A phenylalanine on a surface loop marks this site on the cob(I)yrinic acid a,c-diamide adenosyltransferase of a Candidatus Woesearchaeota archaeon. The binder is a 68-residue miniprotein with two helices. All structures and outcomes here are computed, and none is measured.

Target sequence: MVISTGKGDTGETTNSIGDKKDKCCTSITSIGVIDELNSQLGVILTLEVNKKTRDILDKIQHELFKLGADLSTPPFTKQNRISVEDIDFLKNLITALEEKLPKLTKFVLPGGAPSAAELHVARTICRRAETQLVQHSQEKEVNPRILTYINKLSDLLFLLALWENKQLNIKEKLVGLDEDLTPFLD

Starting binder: GEEEERERLREFEEREDEYYDQFDELIELLEESKGNPEEYREIRREFEELREEFREFMREWREFMREL

Modelled complex:
Amino acid sequence: MVISTGKGDTGETTNSIGDKKDKCCTSITSIGVIDELNSQLGVILTLEVNKKTRDILDKIQHELFKLGADLSTPPFTKQNRISVEDIDFLKNLITALEEKLPKLTKFVLPGGAPSAAELHVARTICRRAETQLVQHSQEKEVNPRILTYINKLSDLLFLLALWENKQLNIKEKLVGLDEDLTPFLD
Amino acid sequence: GEEEERERLREFEEREDEYYDQFDELIELLEESKGNPEEYREIRREFEELREEFREFMREWREFMREL
């Protein structure tokens, strides 16, 4: 879907001003990293995940297709745009999860349940996607809402990883600077 | 606070809609002018000027969103 929506770029007929080459390279790179992120969500969905987490990730997969379509659509049309409502969906979930999860005073070591570990992988892909999209926005017209959406999505993926571990009673591993290595040294 | 941020966001979205309306009008005019090269060239110039304004508007909007 994302790649096929790039063929519907009606602005191509008015692009004699030199946008054609730039659009090809930048759009492919940005769409590619969004596709990678969405594929990782697909991997998570093959695992045993909490029902609410599954429903959330299903919706996010559809929103990531919409995001790819937004990137592929001519910047001067209203169609296929990530919306404030899409961002609000993420913000509301973040707030709800923060109310149900303990406040952390130390950095978390990524891991735990398979679903939580893979959610952390998705989080890091999402952060790389944000970096790519920021670069893209410096060269082309990018819907500003996309940047906020991807930023909030990485926060949500972190919280979902914590939520998955909590639902399985798996304690988070926290960064300890004074860990004793004696057992490994004999 | 949050009400002020929402009002400013709505103002950006209203300006965005005004740009889309202007683009729609110019695209329609481009379609109508295909048989007249001089008219087509003039409307295309207007389209590119509007697109440049839109890029500057997008930069302004991104800066606002970053400060949130």
């Amino acid at each position: 879907m994302v790649i096929s929506t790039g063929k519907g770029d009606t602005g191509e007929t008015t692009n004699s001003i030199g946008d054609k080459k730039d659009k090809c390279c930048t759009s492919i790179t940005s769409i590619g990293v969004i596709d990678e992120l969405n594929s990782q969500l697909g991997v998570i969905l093959t695992l045993e995940v909490n029902k609410k987490t599954r429903d959330i990730l299903d919706k996010i997969q559809h929103e990531l297709f919409k995001l790819g379509a937004d990137l592929s659509t001519p910047p001067f049309t209203k169609q296929n745009r990530i919306s404030v409502e899409d961002i609000d969906f993420l913000k509301n979930l973040i707030t709800a999860l923060e109310e149900k999860l303990p406040k952390l005073t130390k950095f978390v070591l990524p891991g735990g349940a398979p679903s939580a570990a893979e959610l952390h992988v998705a989080r890091t892909i999402c952060r790389r996607a944000e970096t790519q999209l920021v670069q893209h926005s410096q060269e082309k017209e990018v819907n500003p809402r996309i940047l906020t959406y991807i930023n909030k999505l990485s926060d949500l993926l972190f919280l979902l990883a914590l939520w998955e571990n909590k639902q399985l009673n798996i304690k988070e591993k926290l960064v300890g600077l004074d860990e004793d290595l004696t057992p490994f040294l004999d | 606070g949050e009400e002020e941020e929402r009002e400013r966001l709505r103002e950006f979205e209203e300006r965005e809609d005004e740009y889309y309306d202007q683009f729609d009008e110019l695209i329609e005019l481009l379609e109508e002018s295909k048989g007249n090269p001089e008219e087509y060239r003039e409307i295309r110039r207007e389209f590119e000027e509007l697109r440049e304004e839109f890029r500057e508007f997008m930069r302004e909007w991104r800066e606002f969103m970053r400060e949130l």

That phenylalanine, target Phe76, meets binder Tyr20, Phe23, Ile27 and Phe47. The binder's first helix also forms salt bridges with target Lys78, Asp88 and Arg145, while its second follows the target from Ser137 to Thr148. Every mutation is in the binder, and each mutant is built on and compared with the reference, the best design so far.

Arg55→Lys alters a second-helix residue that lies against target Glu141 and forms a salt bridge with it. Introduce it and predicted binding stays about the same. Lysine still rests on Glu141 but trades the bridge for a hydrogen bond to the target's Glu139 backbone, apparently an even exchange. The reference is unchanged.

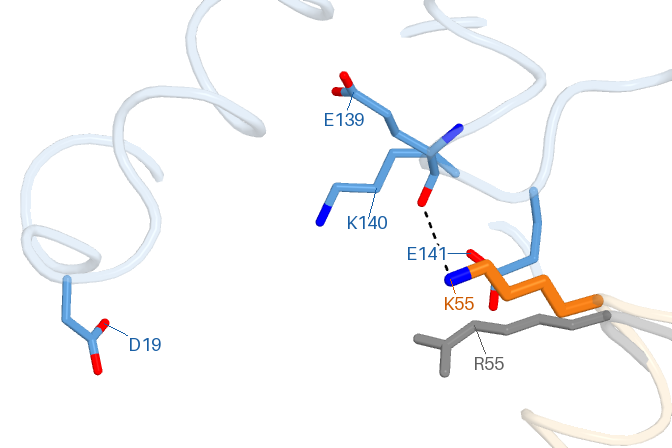
Arg55→Lys beside target Glu139, Lys140 and Glu141, with the old side chain gray, the new one orange and target residues blue. The close-ups each come from a single predicted structure, whose polar contacts are dashed; some don't hold up in repeat predictions, and the text doesn't count them.

Phe23→Ile + Arg62→Ser replaces a ring touching target Phe76 and an arginine that contacts target Ser137, Pro144 and Leu147 and hydrogen-bonds to the Ser137 backbone. Predicted binding with this pair worsens sharply, and no reliable bound arrangement emerges. Smaller side chains may leave gaps in both patches, but their effects cannot be separated.

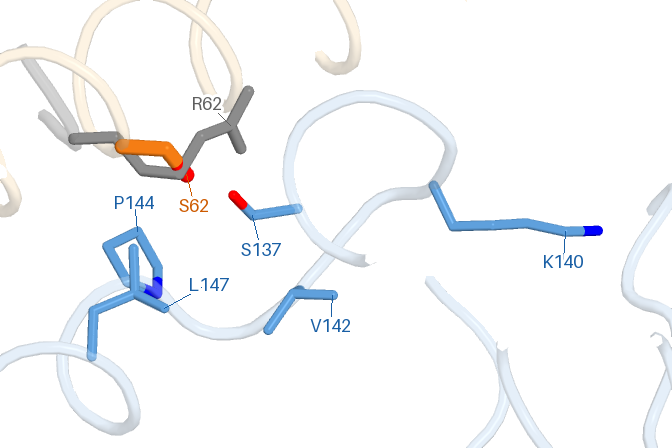
Arg62→Ser with target Ser137, Pro144 and Leu147.

Glu48→Leu changes a second-helix residue that only grazes target Ile17. Compared with the reference, it is predicted to roughly preserve affinity. Leucine finds no lasting contact, the binder shifts, and its Arg55 gains a hydrogen bond to the target's Glu139 backbone. Position 48 seems peripheral, and the mutation is not kept.

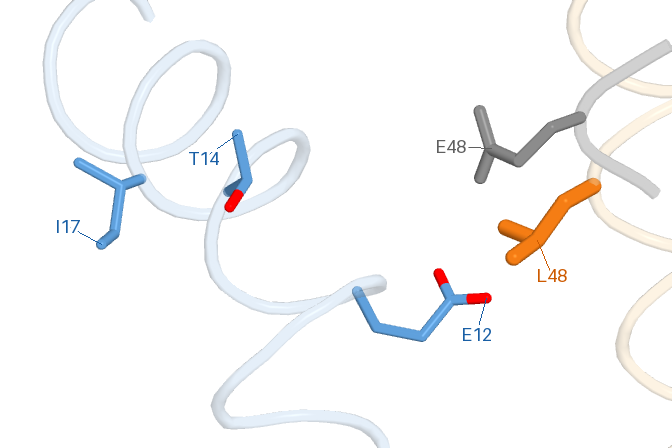
Glu48→Leu near target Glu12, Thr14 and Ile17.

Glu16→Asp shortens a first-helix acid paired with target Arg145. It leaves the binder's modelled hold much looser. Aspartate keeps the salt bridge, but binder Arg6 loses its bridge to target Asp88 and binder Phe54 leaves target Pro75. Binder Glu13 moves its packing from target Arg145 to Val84, and binder Tyr20 gains a hydrogen bond to the Pro75 backbone. Reaching the arginine with a shorter acid may strain the fit elsewhere.

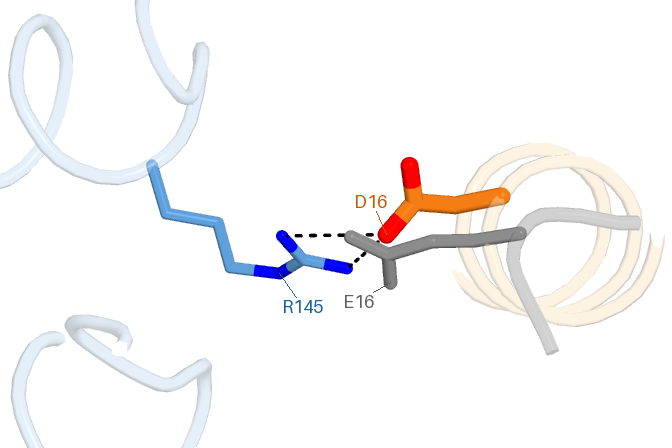
Glu16→Asp with target Arg145.

Ile27→Thr + Met58→Arg puts polar residues in place of hydrophobic ones touching target Phe76 and Pro144, respectively. The pair greatly weakens predicted binding. Threonine loses Phe76. Arginine lies along target Glu141, Val142 and Pro144 and hydrogen-bonds to the Glu141 backbone, but approaches target Arg81. Lost packing, repulsion between like charges, or both could be responsible.

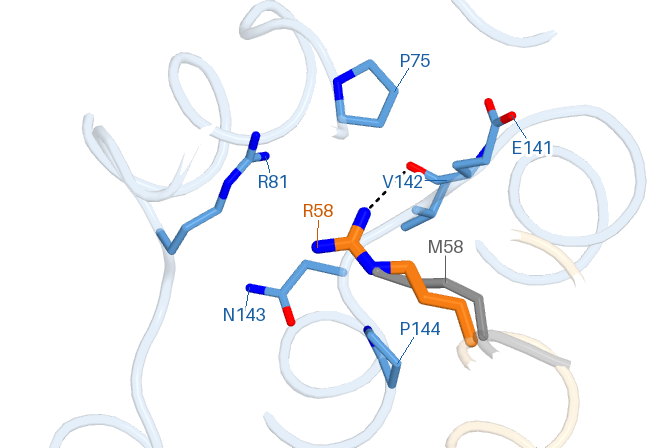
Met58→Arg among target Arg81, Glu141, Val142 and Pro144.

Glu13→Asp shortens another first-helix acid, one that both leans on target Arg145 and forms a salt bridge with it. In this mutant, the computed interaction is strongly disfavoured. There is no dependable bound structure to inspect, though glutamate's extra methylene plausibly helps it meet the arginine comfortably.

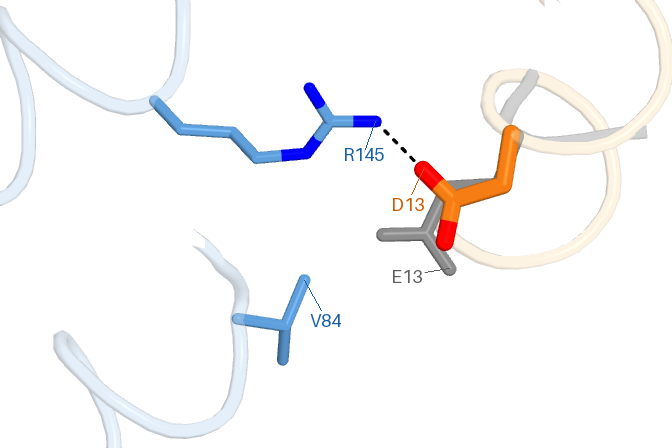
Glu13→Asp near target Val84 and Arg145.

Arg51→Ile + Phe54→Leu removes an arginine that contacts and bridges to target Glu141, along with a ring resting on target Pro75. Introduce both and the prediction is a decline in binding. The binder shifts, and leucine still meets Pro75, but isoleucine only brushes Pro75, Phe76 and Glu141. Reduced reach at 51 or reduced bulk at 54 could explain it. The starting design remains the reference.

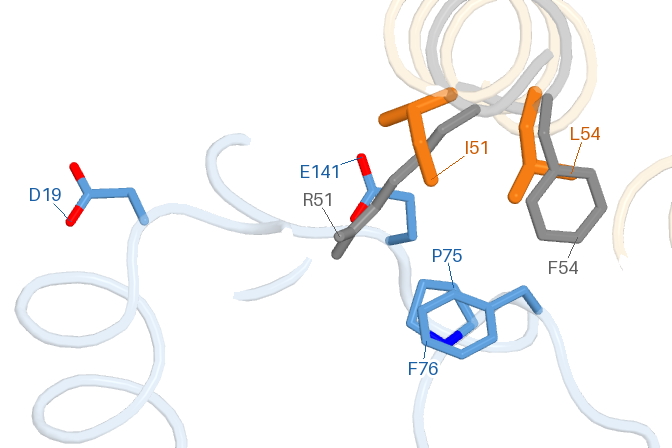
Arg51→Ile + Phe54→Leu facing target Pro75, Phe76 and Glu141.

Glu48→Ile + Trp61→Met changes the acid at the edge of target Ile17 and a tryptophan lying on target Pro144 and Arg145. Predicted binding with these mutations holds about level. Isoleucine makes no stable contact, and methionine keeps only Pro144. As the binder shifts, its Met65 moves from target Thr148 onto Pro144 and Arg145, perhaps standing in for the lost ring. Binder Phe54 and Arg62 also come off target Pro75 and Ser137, respectively. The pair is not retained.

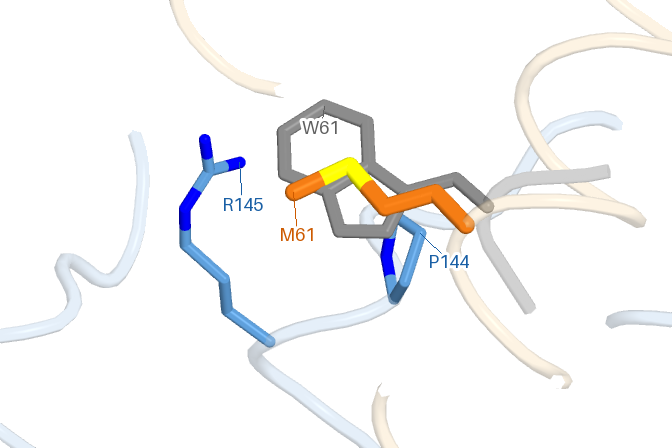
Trp61→Met with target Pro144 and Arg145.

Met58→Tyr puts an aromatic ring where the second helix touches target Pro144. Relative to the reference, it is predicted to enhance affinity. Tyrosine keeps Pro144 and extends across Glu141, Val142 and Asn143. A broad, neutral side chain probably suits this loop, covering much the same stretch as arginine does without bringing positive charge near target Arg81. This mutant becomes the reference.

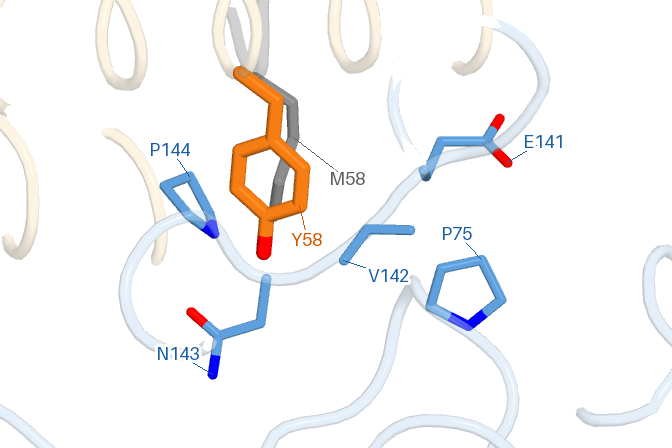
Met58→Tyr along target Glu141, Val142, Asn143 and Pro144.

Arg51→Met removes the charge from a salt-bridge partner of target Glu141. It leaves the predicted hold about as it was. The binder shifts and methionine settles against target Pro75 and Glu141. A long, unbranched side chain can apparently make up for the bridge through packing. Arg51 stays in the reference.

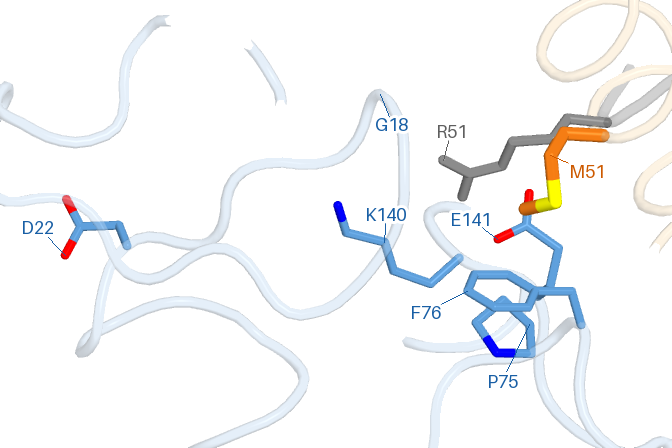
Arg51→Met with target Pro75, Phe76 and Glu141.

Glu13→Asp + Glu31→Pro shortens the acid lying against target Arg145 and changes a first-helix residue with no regular target contact. Together they weaken predicted binding. Aspartate keeps the salt bridge but not the packing, and proline stays clear of the target. Binder Arg6 and Leu9 lose target Asp88 and Val84, respectively. This agrees with the earlier result for aspartate alone, although proline may also disturb the helix.

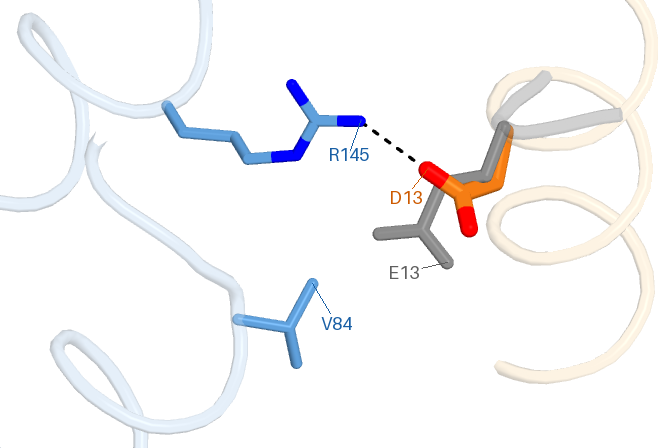
Glu13→Asp beside target Val84 and Arg145.

Arg6→Ala + Phe47→Met removes the salt bridge to target Asp88 and a ring that contacts target Ile17 and Phe76. With this mutant, the modelled interaction is disfavoured. The binder shifts, alanine makes no lasting contact, and methionine merely skims Phe76. Either loss could account for the decline.

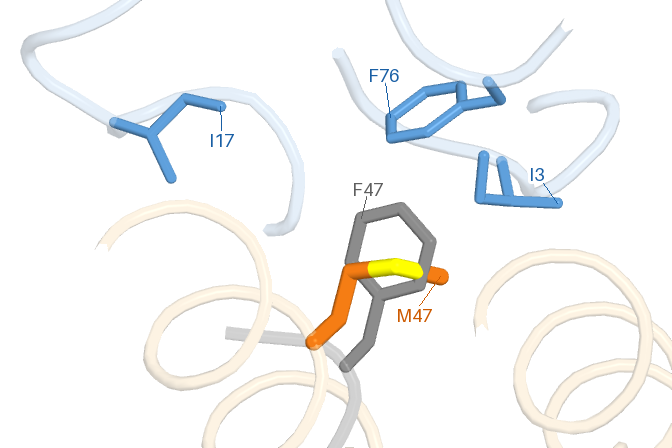
Phe47→Met near target Ile17 and Phe76.

Glu16→Leu makes a salt-bridge partner of target Arg145 hydrophobic. Introduce it and predicted binding falls steeply. Leucine hardly reaches the arginine. Binder Arg6 loses its bridge to target Asp88 and binder Phe54 leaves target Glu141, although binder Met65 gains Pro144. Taken with the aspartate mutant, this suggests that position 16 needs both the charge and the length of glutamate.

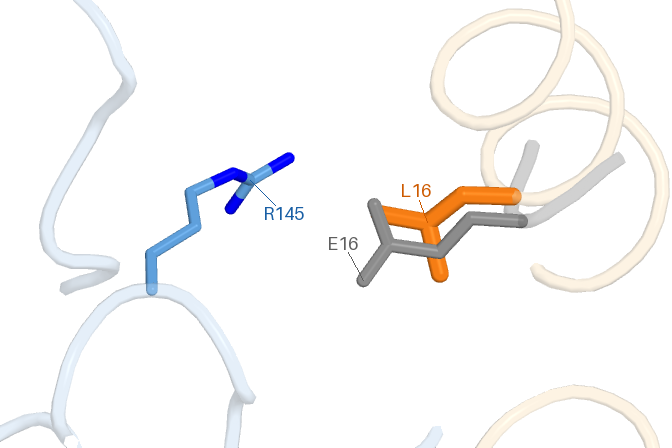
Glu16→Leu facing target Arg145.

Leu9→Ile moves the branch point of a first-helix side chain resting on target Val84. Predicted binding with it is essentially unchanged. Isoleucine makes only glancing contact with the valine, so a snug fit here seems to matter little. The reference still differs from the start only by Tyr58.

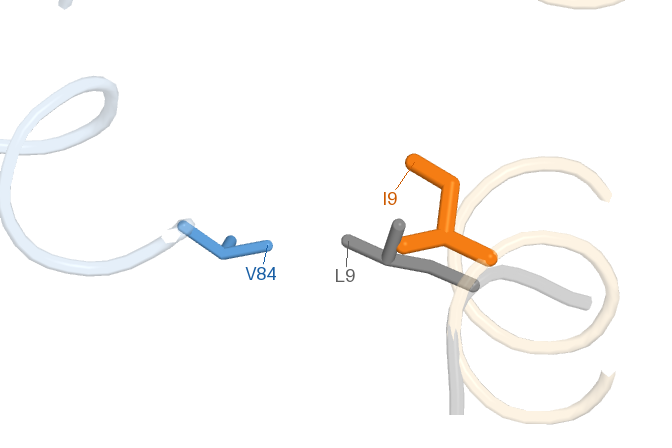
Leu9→Ile with target Val84.

Arg44→Met + Trp61→Met changes a second-helix arginine with no persistent target contact and the tryptophan over target Pro144 and Arg145. Compared with the reference, the pair is predicted to increase affinity. Met44 makes no persistent contact either, while Met61 keeps Pro144. The binder shifts, its Met65 again leaves target Thr148 for Pro144 and Arg145, and its Arg62 loses both packing and hydrogen bond at target Ser137. The contacts do not explain the gain, since similar repacking is neutral in the earlier Met61 mutant, which lacks Tyr58 and Met44. Neither mutation can be credited alone, and both enter the reference.

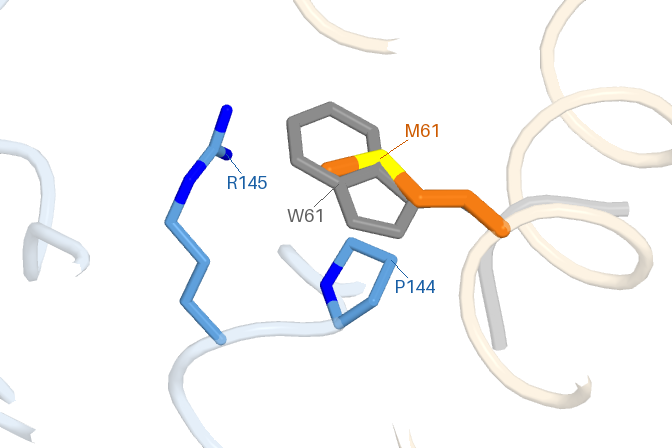
Trp61→Met against target Pro144 and Arg145.

Phe47→His + Leu68→Val changes a ring touching target Phe76 and the binder's terminal residue, which grazes target Lys152. The pair leaves the computed hold looser. Histidine still meets Phe76, but binder Ile27 no longer does, and valine only brushes target Lys91 and Lys152. A smaller, more polar ring may unsettle the hydrophobic cluster, though valine's share is unknown. Neither mutation is kept.

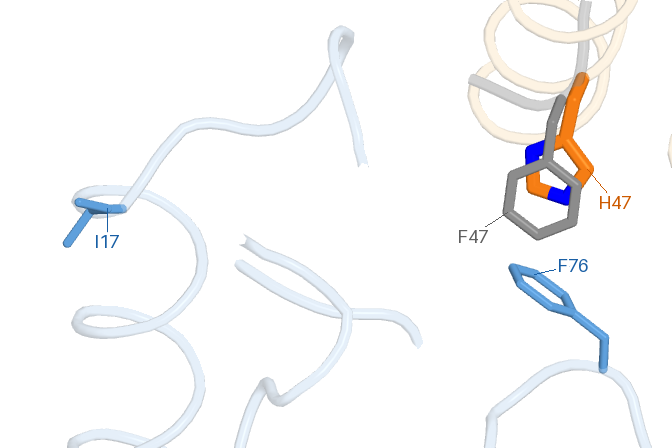
Phe47→His with target Ile17 and Phe76.

The best design overall carries Arg44→Met + Met58→Tyr + Trp61→Met. It is predicted to bind better than the start, and its interface is modelled with confidence.

Final binder: GEEEERERLREFEEREDEYYDQFDELIELLEESKGNPEEYREIMREFEELREEFREFYREMREFMREL

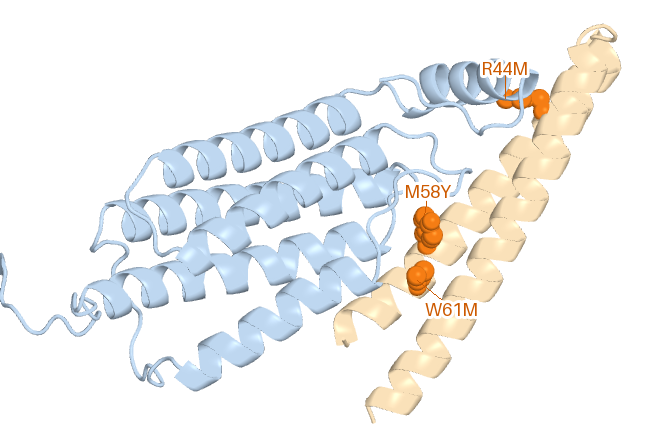
The final complex, with the target pale blue, the binder pale orange and the side chains that differ from the start as orange spheres.

For this target, the predictions favour glutamates at binder positions 13 and 16, facing target Arg145. Avoid aspartate at either, even if the salt bridge survives, and leucine at 16. They also favour surrounding target Phe76 with large aromatic or aliphatic side chains, as binder Tyr20, Phe23, Ile27 and Phe47 do. Smaller or more polar replacements at 23, 27 and 47 all appear in poorer mutants, though always alongside another mutation.

Along target Glu141 to Pro144, the predictions favour a broad, neutral ring at binder 58, and tyrosine there is the only gain traced to a single mutation. Positive charge at 58 is suspect because target Arg81 is close. Methionines at 61 and 65 can cover Pro144, with Met61 coming out ahead in the company of Met44 and Tyr58. Binder Arg62 against target Leu147, Arg6 opposite Asp88 and Asp17 opposite Lys78 are sensible to retain, although none is tested alone. The predictions leave more freedom elsewhere on the binder, accepting arginine or methionine at 51, arginine or lysine at 55, leucine or isoleucine at 9, and a hydrophobic residue at 48.